# Design review: an antibody Fv against a Planctomycetota acylphosphatase

The site on this acylphosphatase from Planctomycetota posed a problem of mixed chemistry. A helix and neighbouring strands presented acidic and basic side chains among nonpolar ones, so a binder had to cover the surface while compensating charged groups for the water it displaced.

Target sequence: MNIPTVRYVVRFHGEVQGVGFRANALSQSAGLAVRGFVRNESDGSVQLDVVGVERDLRELVARIEASMKPNIDYQETEKLPSEDRPDEFRIRFS

Starting Fv: VH: EVQLVQSGAEVKKPGSSVKVSCKASGGTFRKLLISWVRQAPGQGLEWMGAILPIRRTTNYAQKFQGRVTITADESTSTAYMELSSLRSEDTAVYYCARSNMMIGSATYWGQGTLVTVSS VL: NFMLTQPHSVSESPGKTVTISCTRSSGDIQYHDVQWYQQRPGSAPTTVIYENDERPSGVPDRFSGSIDSSSNSASLTISGLKTEDEADYYCQSSERSSYSWIFGGGTKLTVL

This is the structural model for those sequences.
């Protein structure tokens, strides 16, 4: 029986662009079965859009929160139904 | 360590206003979502509104729109809730609570402030 | 907007297990985190569960939370029930964009 997957869309606000945020997010995904992307948004935020087992998604977000805490002013998380994606997590330029 | 300390109990007459303070210590005040919740005697919890100082965003429950004003003073790490045109049914314990929008963050509550509205 | 409905009261004997339900009237509960608060008489509420099933530091593991999408409900389960667990319990969920909180009506737990 497969463990169900879910989608998280997290938007990070603050001093988050031009500071290595996306590269850090990619590094923090090590050892986690996460599919999707991290992308700069035109409003100055960074969006994380990921699919996986919820425990892995929560761990990824927690790692990003801890490593980028001084740069994050606030964030918004949306939980959504899962979707099929290639088996990769990458920086996306849009 | 995060603590929320509220101002003391107040007795007010109908038609007057009350302003309750909530001083936050620990953490980064401007990044906290400070919510205000009241509880009338023998009743449940009722959300009144919230402020996120860094975003300068306030939101109010429709029931209190026009009577409640929530503000924050970052220099003193203090949030305020002012309720005007008081009625006897506004007699309640008023709580502030703090949270943030990060995953893994629990809510912490102030000790409560009793406001009694009597003629 | 939505409502959260709780039973008015529940009771159970020490050492047993009790479950308090919290049913969401609209929108899928699995996409909106549920918090649980304990309030003893004369005291401020305290968080016993956040984000559906997480315990704050200091909350015993006999407190657990869960959600069930098919019934659109959350549950607080207290095992090994103690007399000190006698309190009012509230569920709460929020609307992300407006920061507004919706509380359930509260459940009085009596330990007999």
């Amino acid at each position: 029986m497969n463990i169900p997957t879910v989608r998280y869309v997290v938007r990070f606000h603050g001093e988050v662009q031009g500071v290595g945020f996306r590269a850090n997010a990619l590094s923090q995904s090590a050892g986690l079965a996460v599919r999707g992307f991290v992308r700069n948004e035109s409003d100055g935020s960074v969006q994380l859009d990921v699919v996986g087992v919820e425990r892995d998604l929560r761990e990824l977000v927690a790692r990003i929160e801890a490593s980028m805490k001084p740069n994050i002013d606030y964030q918004e998380t949306e939980k959504l139904p899962s979707e099929d994606r290639p088996d990769e997590f990458r920086i996306r330029f849009s | 360590e995060v603590q929320l300390v509220q101002s003391g109990a107040e007795v007010k007459k109908p038609g007057s206003s009350v302003k309750v303070s909530c001083k936050a210590s620990g953490g980064t005040f401007r990044k906290l979502l400070i919510s205000w919740v009241r509880q009338a005697p023998g009743q449940g919890l009722e959300w009144m509104g919230a402020i996120l100082p860094i975003r300068r965003t306030t939101n109010y429950a429709q029931k209190f729109q026009g009577r409640v004003t929530i503000t924050a003073d970052e220099s003193t790490s203090t949030a305020y809730m002012e309720l005007s045109s008081l009625r006897s049914e506004d007699t309640a314990v008023y709580y502030c609570a703090r949270s943030n929008m990060m995953i893994g963050s629990a809510t912490y509550w102030g000790q409560g402030t009793l406001v009694t509205v009597s003629s | 907007n939505f409502m959260l409905t709780q039973p008015h009261s529940v009771s159970e004997s020490p050492g047993k297990t009790v479950t308090i339900s919290c049913t969401r009237s609209s929108g899928d509960i699995q996409y909106h985190d549920v918090q649980w608060y304990q309030q003893r008489p004369g005291s401020a509420p305290t968080t016993v569960i956040y984000e559906n099933d997480e315990r704050p530091s200091g909350v015993p593991d006999r407190f657990s939370g869960s959600i069930d999408s098919s019934s659109n409900s959350a549950s607080l389960t207290i095992s090994g029930l103690k007399t000190e667990d006698e309190a009012d319990y509230y569920c709460q969920s929020s609307e992300r964009s407006s920061y507004s909180w919706i509380f359930g009506g509260g459940t009085k737990l009596t330990v007999l």

All structures and outcomes here were predicted by a model, and none was measured. Numbering runs sequentially along each chain, and residues without a heavy-chain or light-chain label belong to the target. Each step was made on the template, the best design up to that point.

## The helix and strand faces

Step 1 combined heavy-chain I103L + light-chain D33G. The isoleucine had rested on R58 and V61, its backbone hydrogen-bonded to E65, while the aspartate paired with K79. Applied to the starting Fv, the changes yielded a far looser predicted binder. The complex could not be modelled reliably, leaving the cause unresolved.

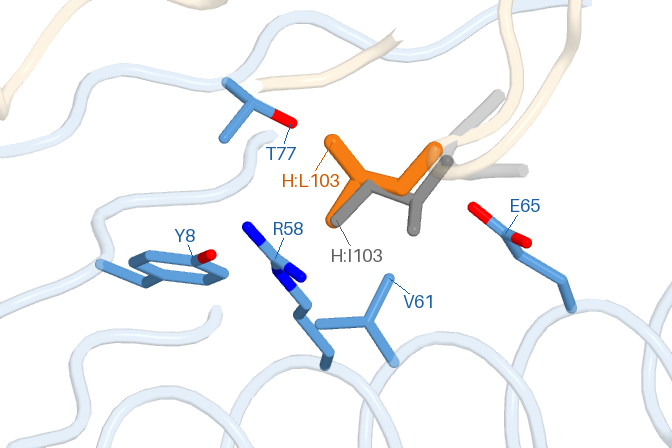
Heavy-chain I103L is shown near R58, V61 and E65, with the old side chain gray, the new one orange and target residues blue. In every panel, a dashed line is a polar contact in that particular model; the discussion ignores those that don't recur across predictions.

Step 2 made heavy-chain L52F + light-chain D28S. The leucine had lain against Y74, and the aspartate had no lasting target contact. When these were introduced, predicted binding improved, and both entered the template. The phenylalanine kept the Y74 contact, and heavy-chain I54 now reached that ring too. Aromatic packing was a plausible cause, although neither change was tested alone.

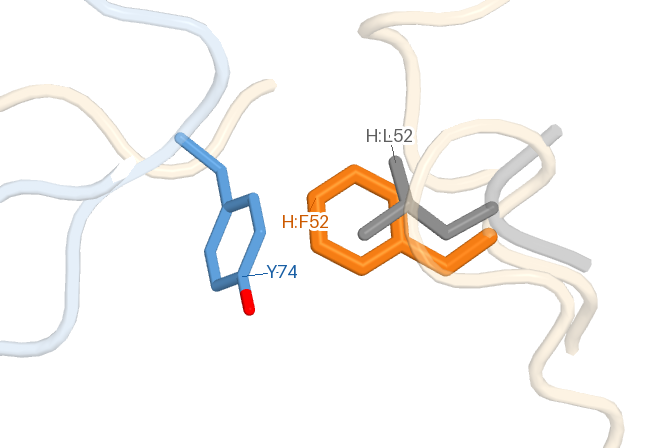
Heavy-chain L52F is shown beside Y74.

Step 3 tried heavy-chain R55Y + I103Y. The arginine had packed against and hydrogen-bonded to Y74 and formed a salt bridge with E76; the isoleucine had contacted V61 and E65. Afterwards, the binder was predicted to hold on far more loosely than the template. No dependable pose emerged, so lost charge pairing and crowding at the helix remained conjectures.

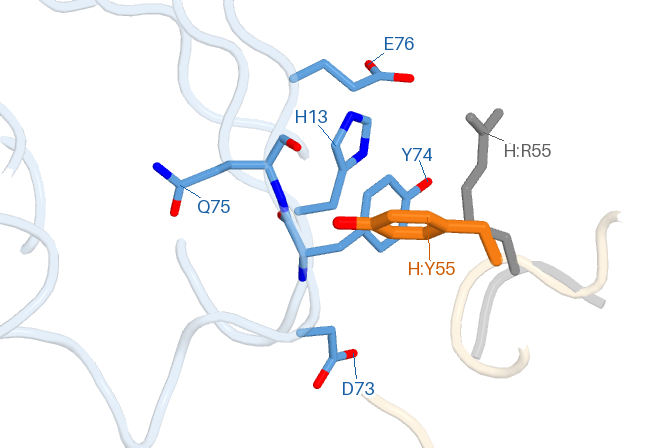
Heavy-chain R55Y, laid onto the earlier design's pose, is shown near D73, Y74, Q75 and E76.

Step 4 paired heavy-chain F52W + light-chain Y31N. The phenylalanine had touched Y74, while the tyrosine spanned V6, K79, L80 and P81. The effect was to weaken predicted binding greatly. Tryptophan still met Y74, but heavy-chain R55 lost its hydrogen bond there, and asparagine only grazed K79 and P81. Uncovering the tyrosine's broad, largely nonpolar patch probably contributed.

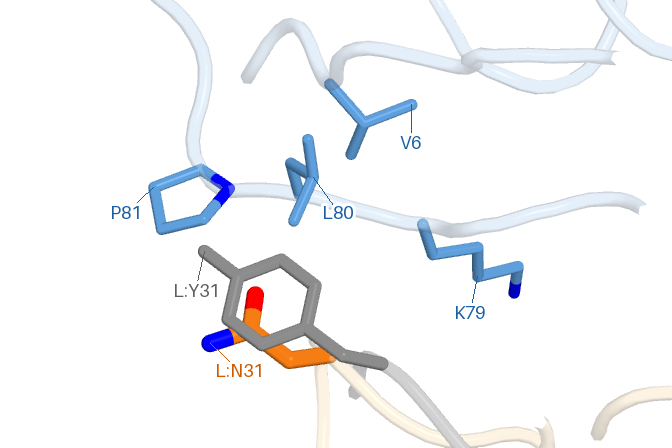
Light-chain Y31N is shown with V6, K79, L80 and P81.

Step 5 made heavy-chain M101I + light-chain D33T. The methionine had brushed Q75, and the aspartate had paired with K79 while lying near the target's like-charged E54. These changes yielded a much looser binder in the model. Isoleucine and threonine made only faint contact with Q75 and K79, respectively. The K79 salt bridge disappeared, as did light-chain E51's bridge to R58 and heavy-chain I103's hydrogen bond to E65, apparently outweighing contacts gained nearby.

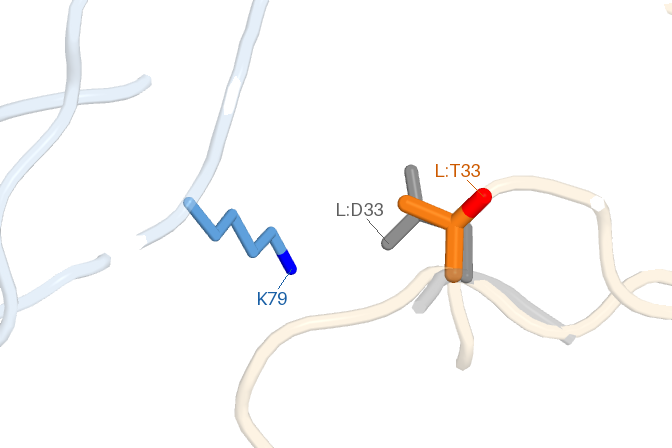
Light-chain D33T is shown beside K79.

## Around R58 and Y74

Step 6 introduced light-chain E54F, replacing a glutamate that had formed a salt bridge with R58. With this change, computed binding improved, and the variant became the template. The ring packed against R58. Heavy-chain M101 also gained a backbone-to-backbone hydrogen bond with Q75, heavy-chain M102 reached I72, and heavy-chain I103 reached A62. Arginine offers a flat face and a hydrocarbon stem, and covering these may have been worth more than the ion pair.

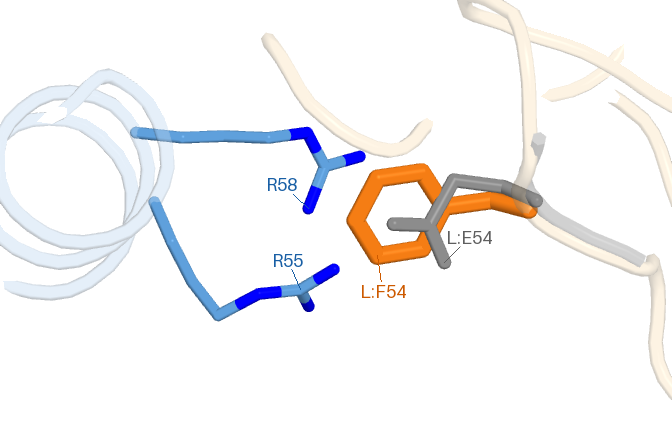
Light-chain E54F is shown with the target's R55 and R58.

Step 7 tested heavy-chain F52R, where the ring had rested on Y74. After the change, the predicted hold was far looser than the template's. Arginine still lay against Y74, but heavy-chain R55 lost its bridge to E76, and the recently gained Q75 and I72 contacts vanished. A second positive charge in this loop may have unsettled its neighbours.

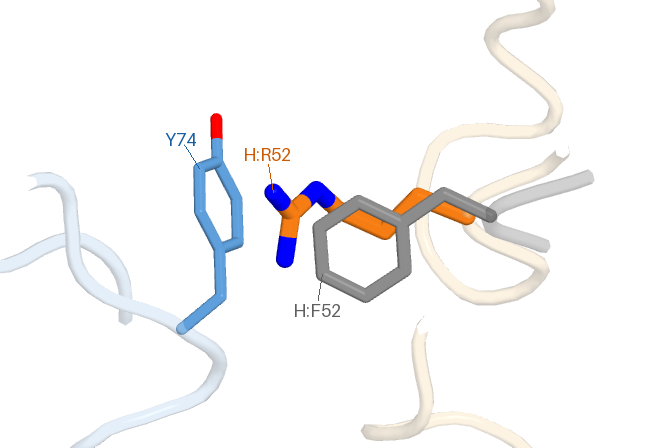
Heavy-chain F52R is shown beside Y74.

Step 8 combined heavy-chain N100R + G104F. The asparagine had made no consistent contact, and the glycine had scarcely reached R58. Together they strengthened predicted binding, and both were carried forward. Phenylalanine covered R58 and A62, whereas arginine merely brushed D73; hydrogen bonds to I72 and Y74 were lost elsewhere. Filling space beside the helix seemed a likely benefit, though this step did not separate the changes.

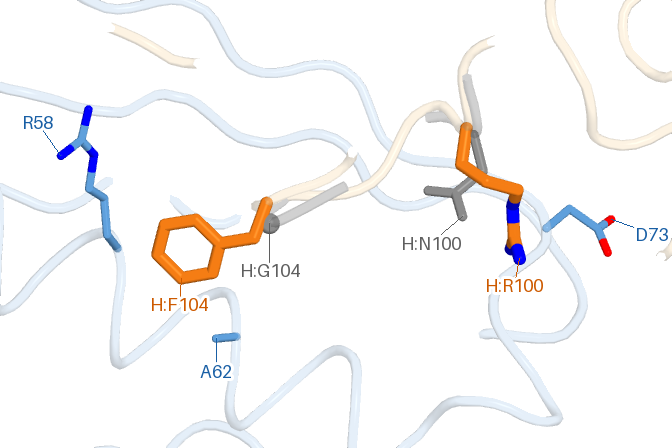
Heavy-chain N100R + G104F is shown with R58, A62 and D73.

Step 9 made heavy-chain I54M + F104E. The isoleucine had lain across D73 and Y74, and the phenylalanine across R58 and A62. Applied to the template, the pair gave a looser predicted binder. Methionine kept both contacts, while glutamate traded packing for a salt bridge with R58. That trade may have been unfavourable, but heavy-chain K31 also lost its bridge to D73.

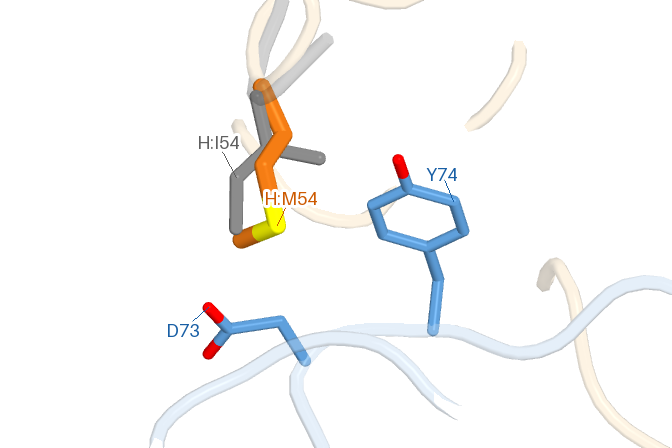
Heavy-chain I54M is shown with D73 and Y74.

Step 10 tried light-chain F54W, enlarging a ring that had packed against R58. When it was introduced, modelled binding declined sharply. Tryptophan still met R58, but heavy-chain I103 left A62 and light-chain Y99 lost a hydrogen bond to E76. The extra bulk may have shifted how the Fv sat on the target.

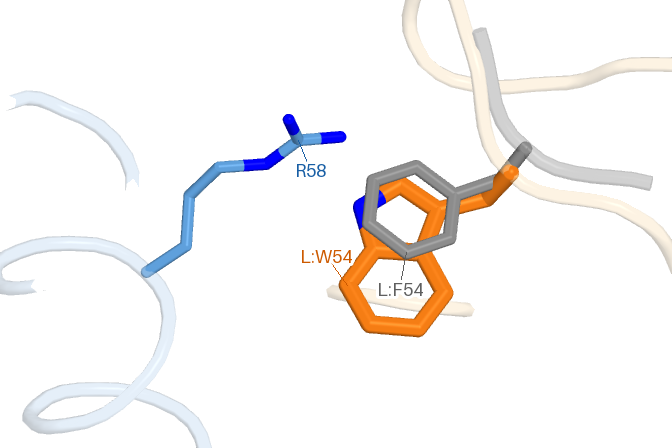
Light-chain F54W is shown beside R58.

Step 11 paired heavy-chain R100K + F104S. The arginine had grazed D73, and the phenylalanine had covered R58 and A62. After these changes, the binder was expected to hold on more loosely than the template. Neither new residue kept a stable target contact. The ring's packing was the larger structural loss and possibly the main cost.

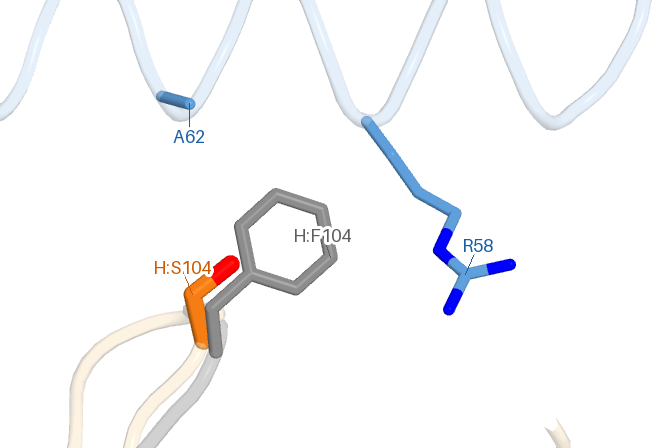
Heavy-chain F104S is shown with R58 and A62.

Step 12 made heavy-chain I54N + F104M, replacing the isoleucine on D73 and Y74 and the ring on R58 and A62. What this did to predicted binding was weaken it severely. Asparagine retained only Y74, methionine did not settle on the helix, and the salt bridge to D73 passed from heavy-chain K31 to heavy-chain R30. Thinner packing on both patches probably explained the decline.

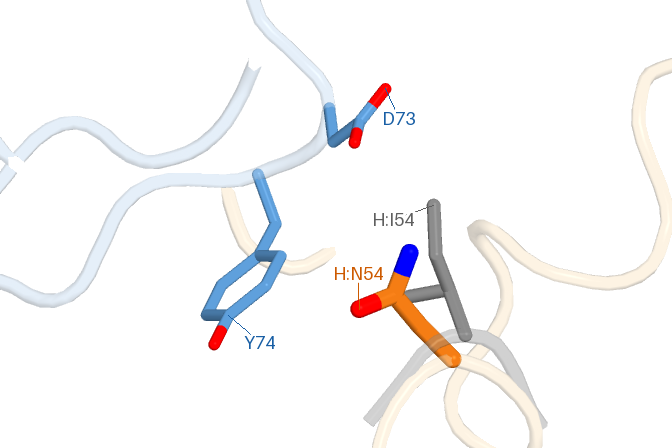
Heavy-chain I54N is shown with D73 and Y74.

## The strand from E76 to K79 and the adjacent helix

Step 13 introduced light-chain R96L, where arginine had lightly touched T77 and E78. It yielded a binder predicted to be about equivalent to the template, and was not kept. Leucine packed against E76 and E78, but nonpolar contact with two acidic residues apparently offered little net benefit.

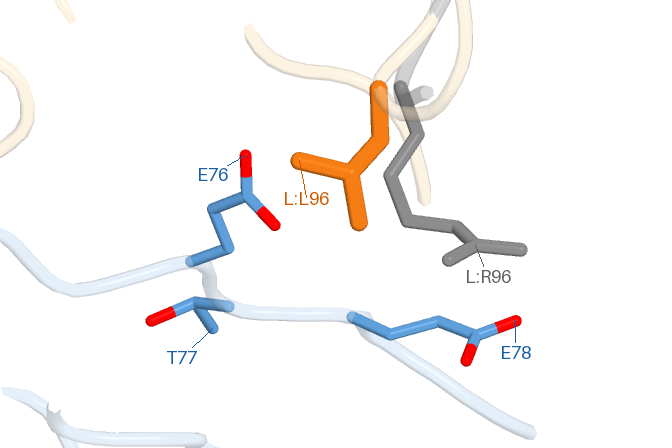
Light-chain R96L is shown with E76, T77 and E78.

Step 14 tested light-chain D33P at the aspartate that had paired with K79. When proline was introduced, computed binding declined. It touched K79 without balancing the charge, and heavy-chain I103 lost its packing against R58, A62 and E65. Glycine, threonine and proline had all removed this acid in poorer designs, suggesting that the salt bridge mattered, although proline could also have altered the backbone.

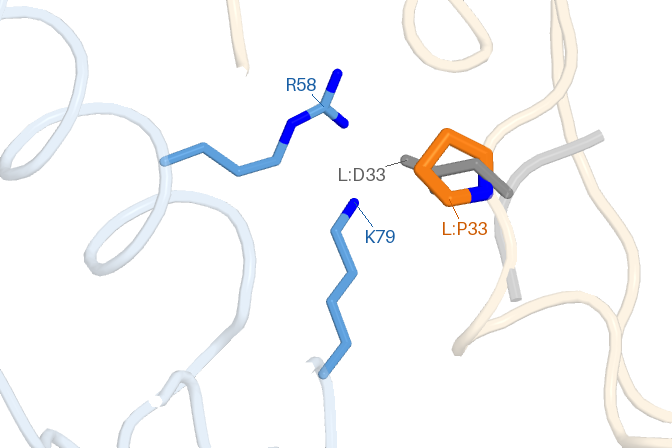
Light-chain D33P is shown with R58 and K79.

Step 15 made heavy-chain R55Y alone. The arginine had lain against Y74 and paired with E76. After the change, the modelled hold was far looser than the template's. Tyrosine preserved the Y74 packing but not the salt bridge, which pointed to charge pairing with E76 as the arginine's key contribution.

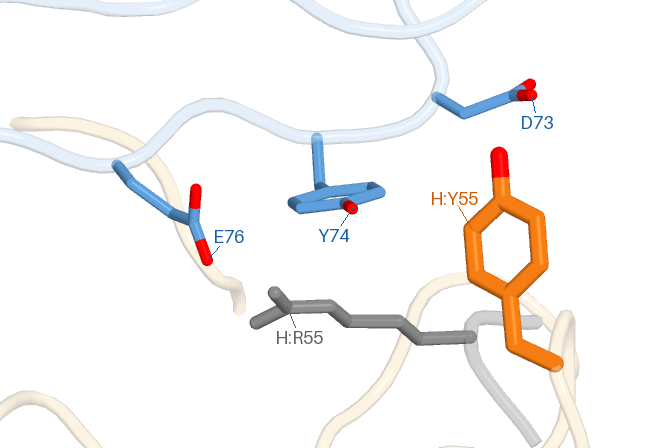
Heavy-chain R55Y is shown with D73, Y74 and E76.

Step 16 combined heavy-chain F104I + light-chain N52D. The phenylalanine had covered R58 and A62, and the asparagine had skimmed R58 and K79. Their effect was to weaken predicted binding greatly. Isoleucine reached only A62, aspartate only grazed K79, and light-chain Y99 lost its hydrogen bond to E76. Reduced coverage of R58 was a plausible cause, but neither change could be singled out.

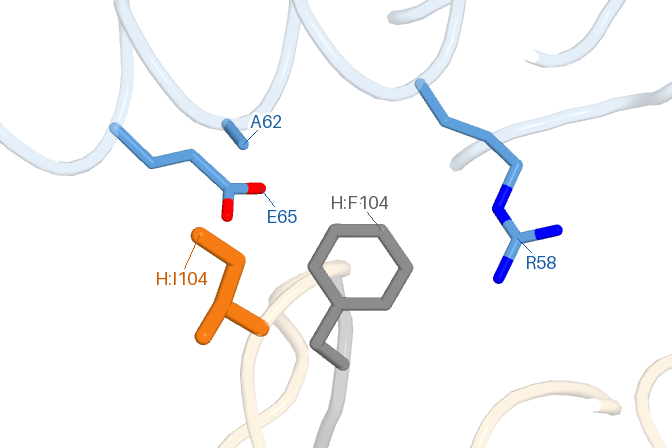
Heavy-chain F104I is shown with R58, A62 and E65.

## The whole interface

The best design came from step 8 and was predicted to bind far better than the start. It carried heavy-chain L52F + N100R + G104F and light-chain D28S + E54F.

Final Fv: VH: EVQLVQSGAEVKKPGSSVKVSCKASGGTFRKLLISWVRQAPGQGLEWMGAIFPIRRTTNYAQKFQGRVTITADESTSTAYMELSSLRSEDTAVYYCARSRMMIFSATYWGQGTLVTVSS VL: NFMLTQPHSVSESPGKTVTISCTRSSGSIQYHDVQWYQQRPGSAPTTVIYENDFRPSGVPDRFSGSIDSSSNSASLTISGLKTEDEADYYCQSSERSSYSWIFGGGTKLTVL

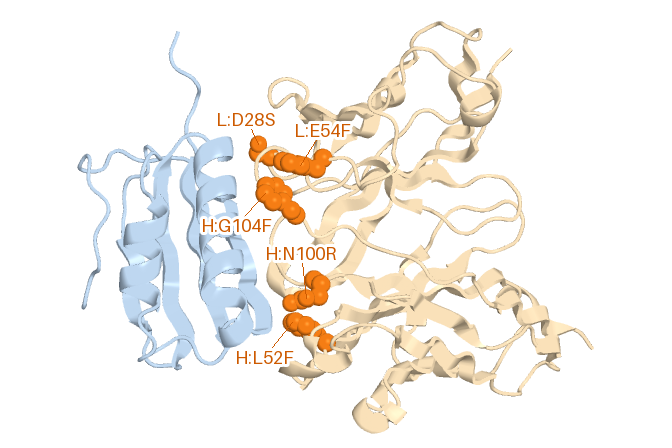
The final complex is shown with the target pale blue, the binder pale orange and side chains that differ from the start as orange spheres.

At the helix, the predictions favoured nonpolar cover: phenylalanine at light-chain 54 against R58, another at heavy-chain 104 across R58 and A62, and heavy-chain I103 reaching from R58 to E65. Light-chain D53 still supplied R58 with a counter-charge. Support for the two heavy-chain choices came only from paired changes.

Along the strands, they favoured heavy-chain F52 and I54 around Y74, and the broad ring of light-chain Y31 over V6 and K79 to P81, again largely on paired evidence. Single changes supported keeping basic heavy-chain R55 opposite E76 and acidic light-chain D33 opposite K79. Heavy-chain K31 added a salt bridge to D73, while light-chain 96 accepted either arginine or leucine.

The predictions argued against removing the charged partners of E76 and K79, placing arginine at heavy-chain 52, or enlarging light-chain 54 to tryptophan. No design that gave up the ring at heavy-chain 104 matched the template.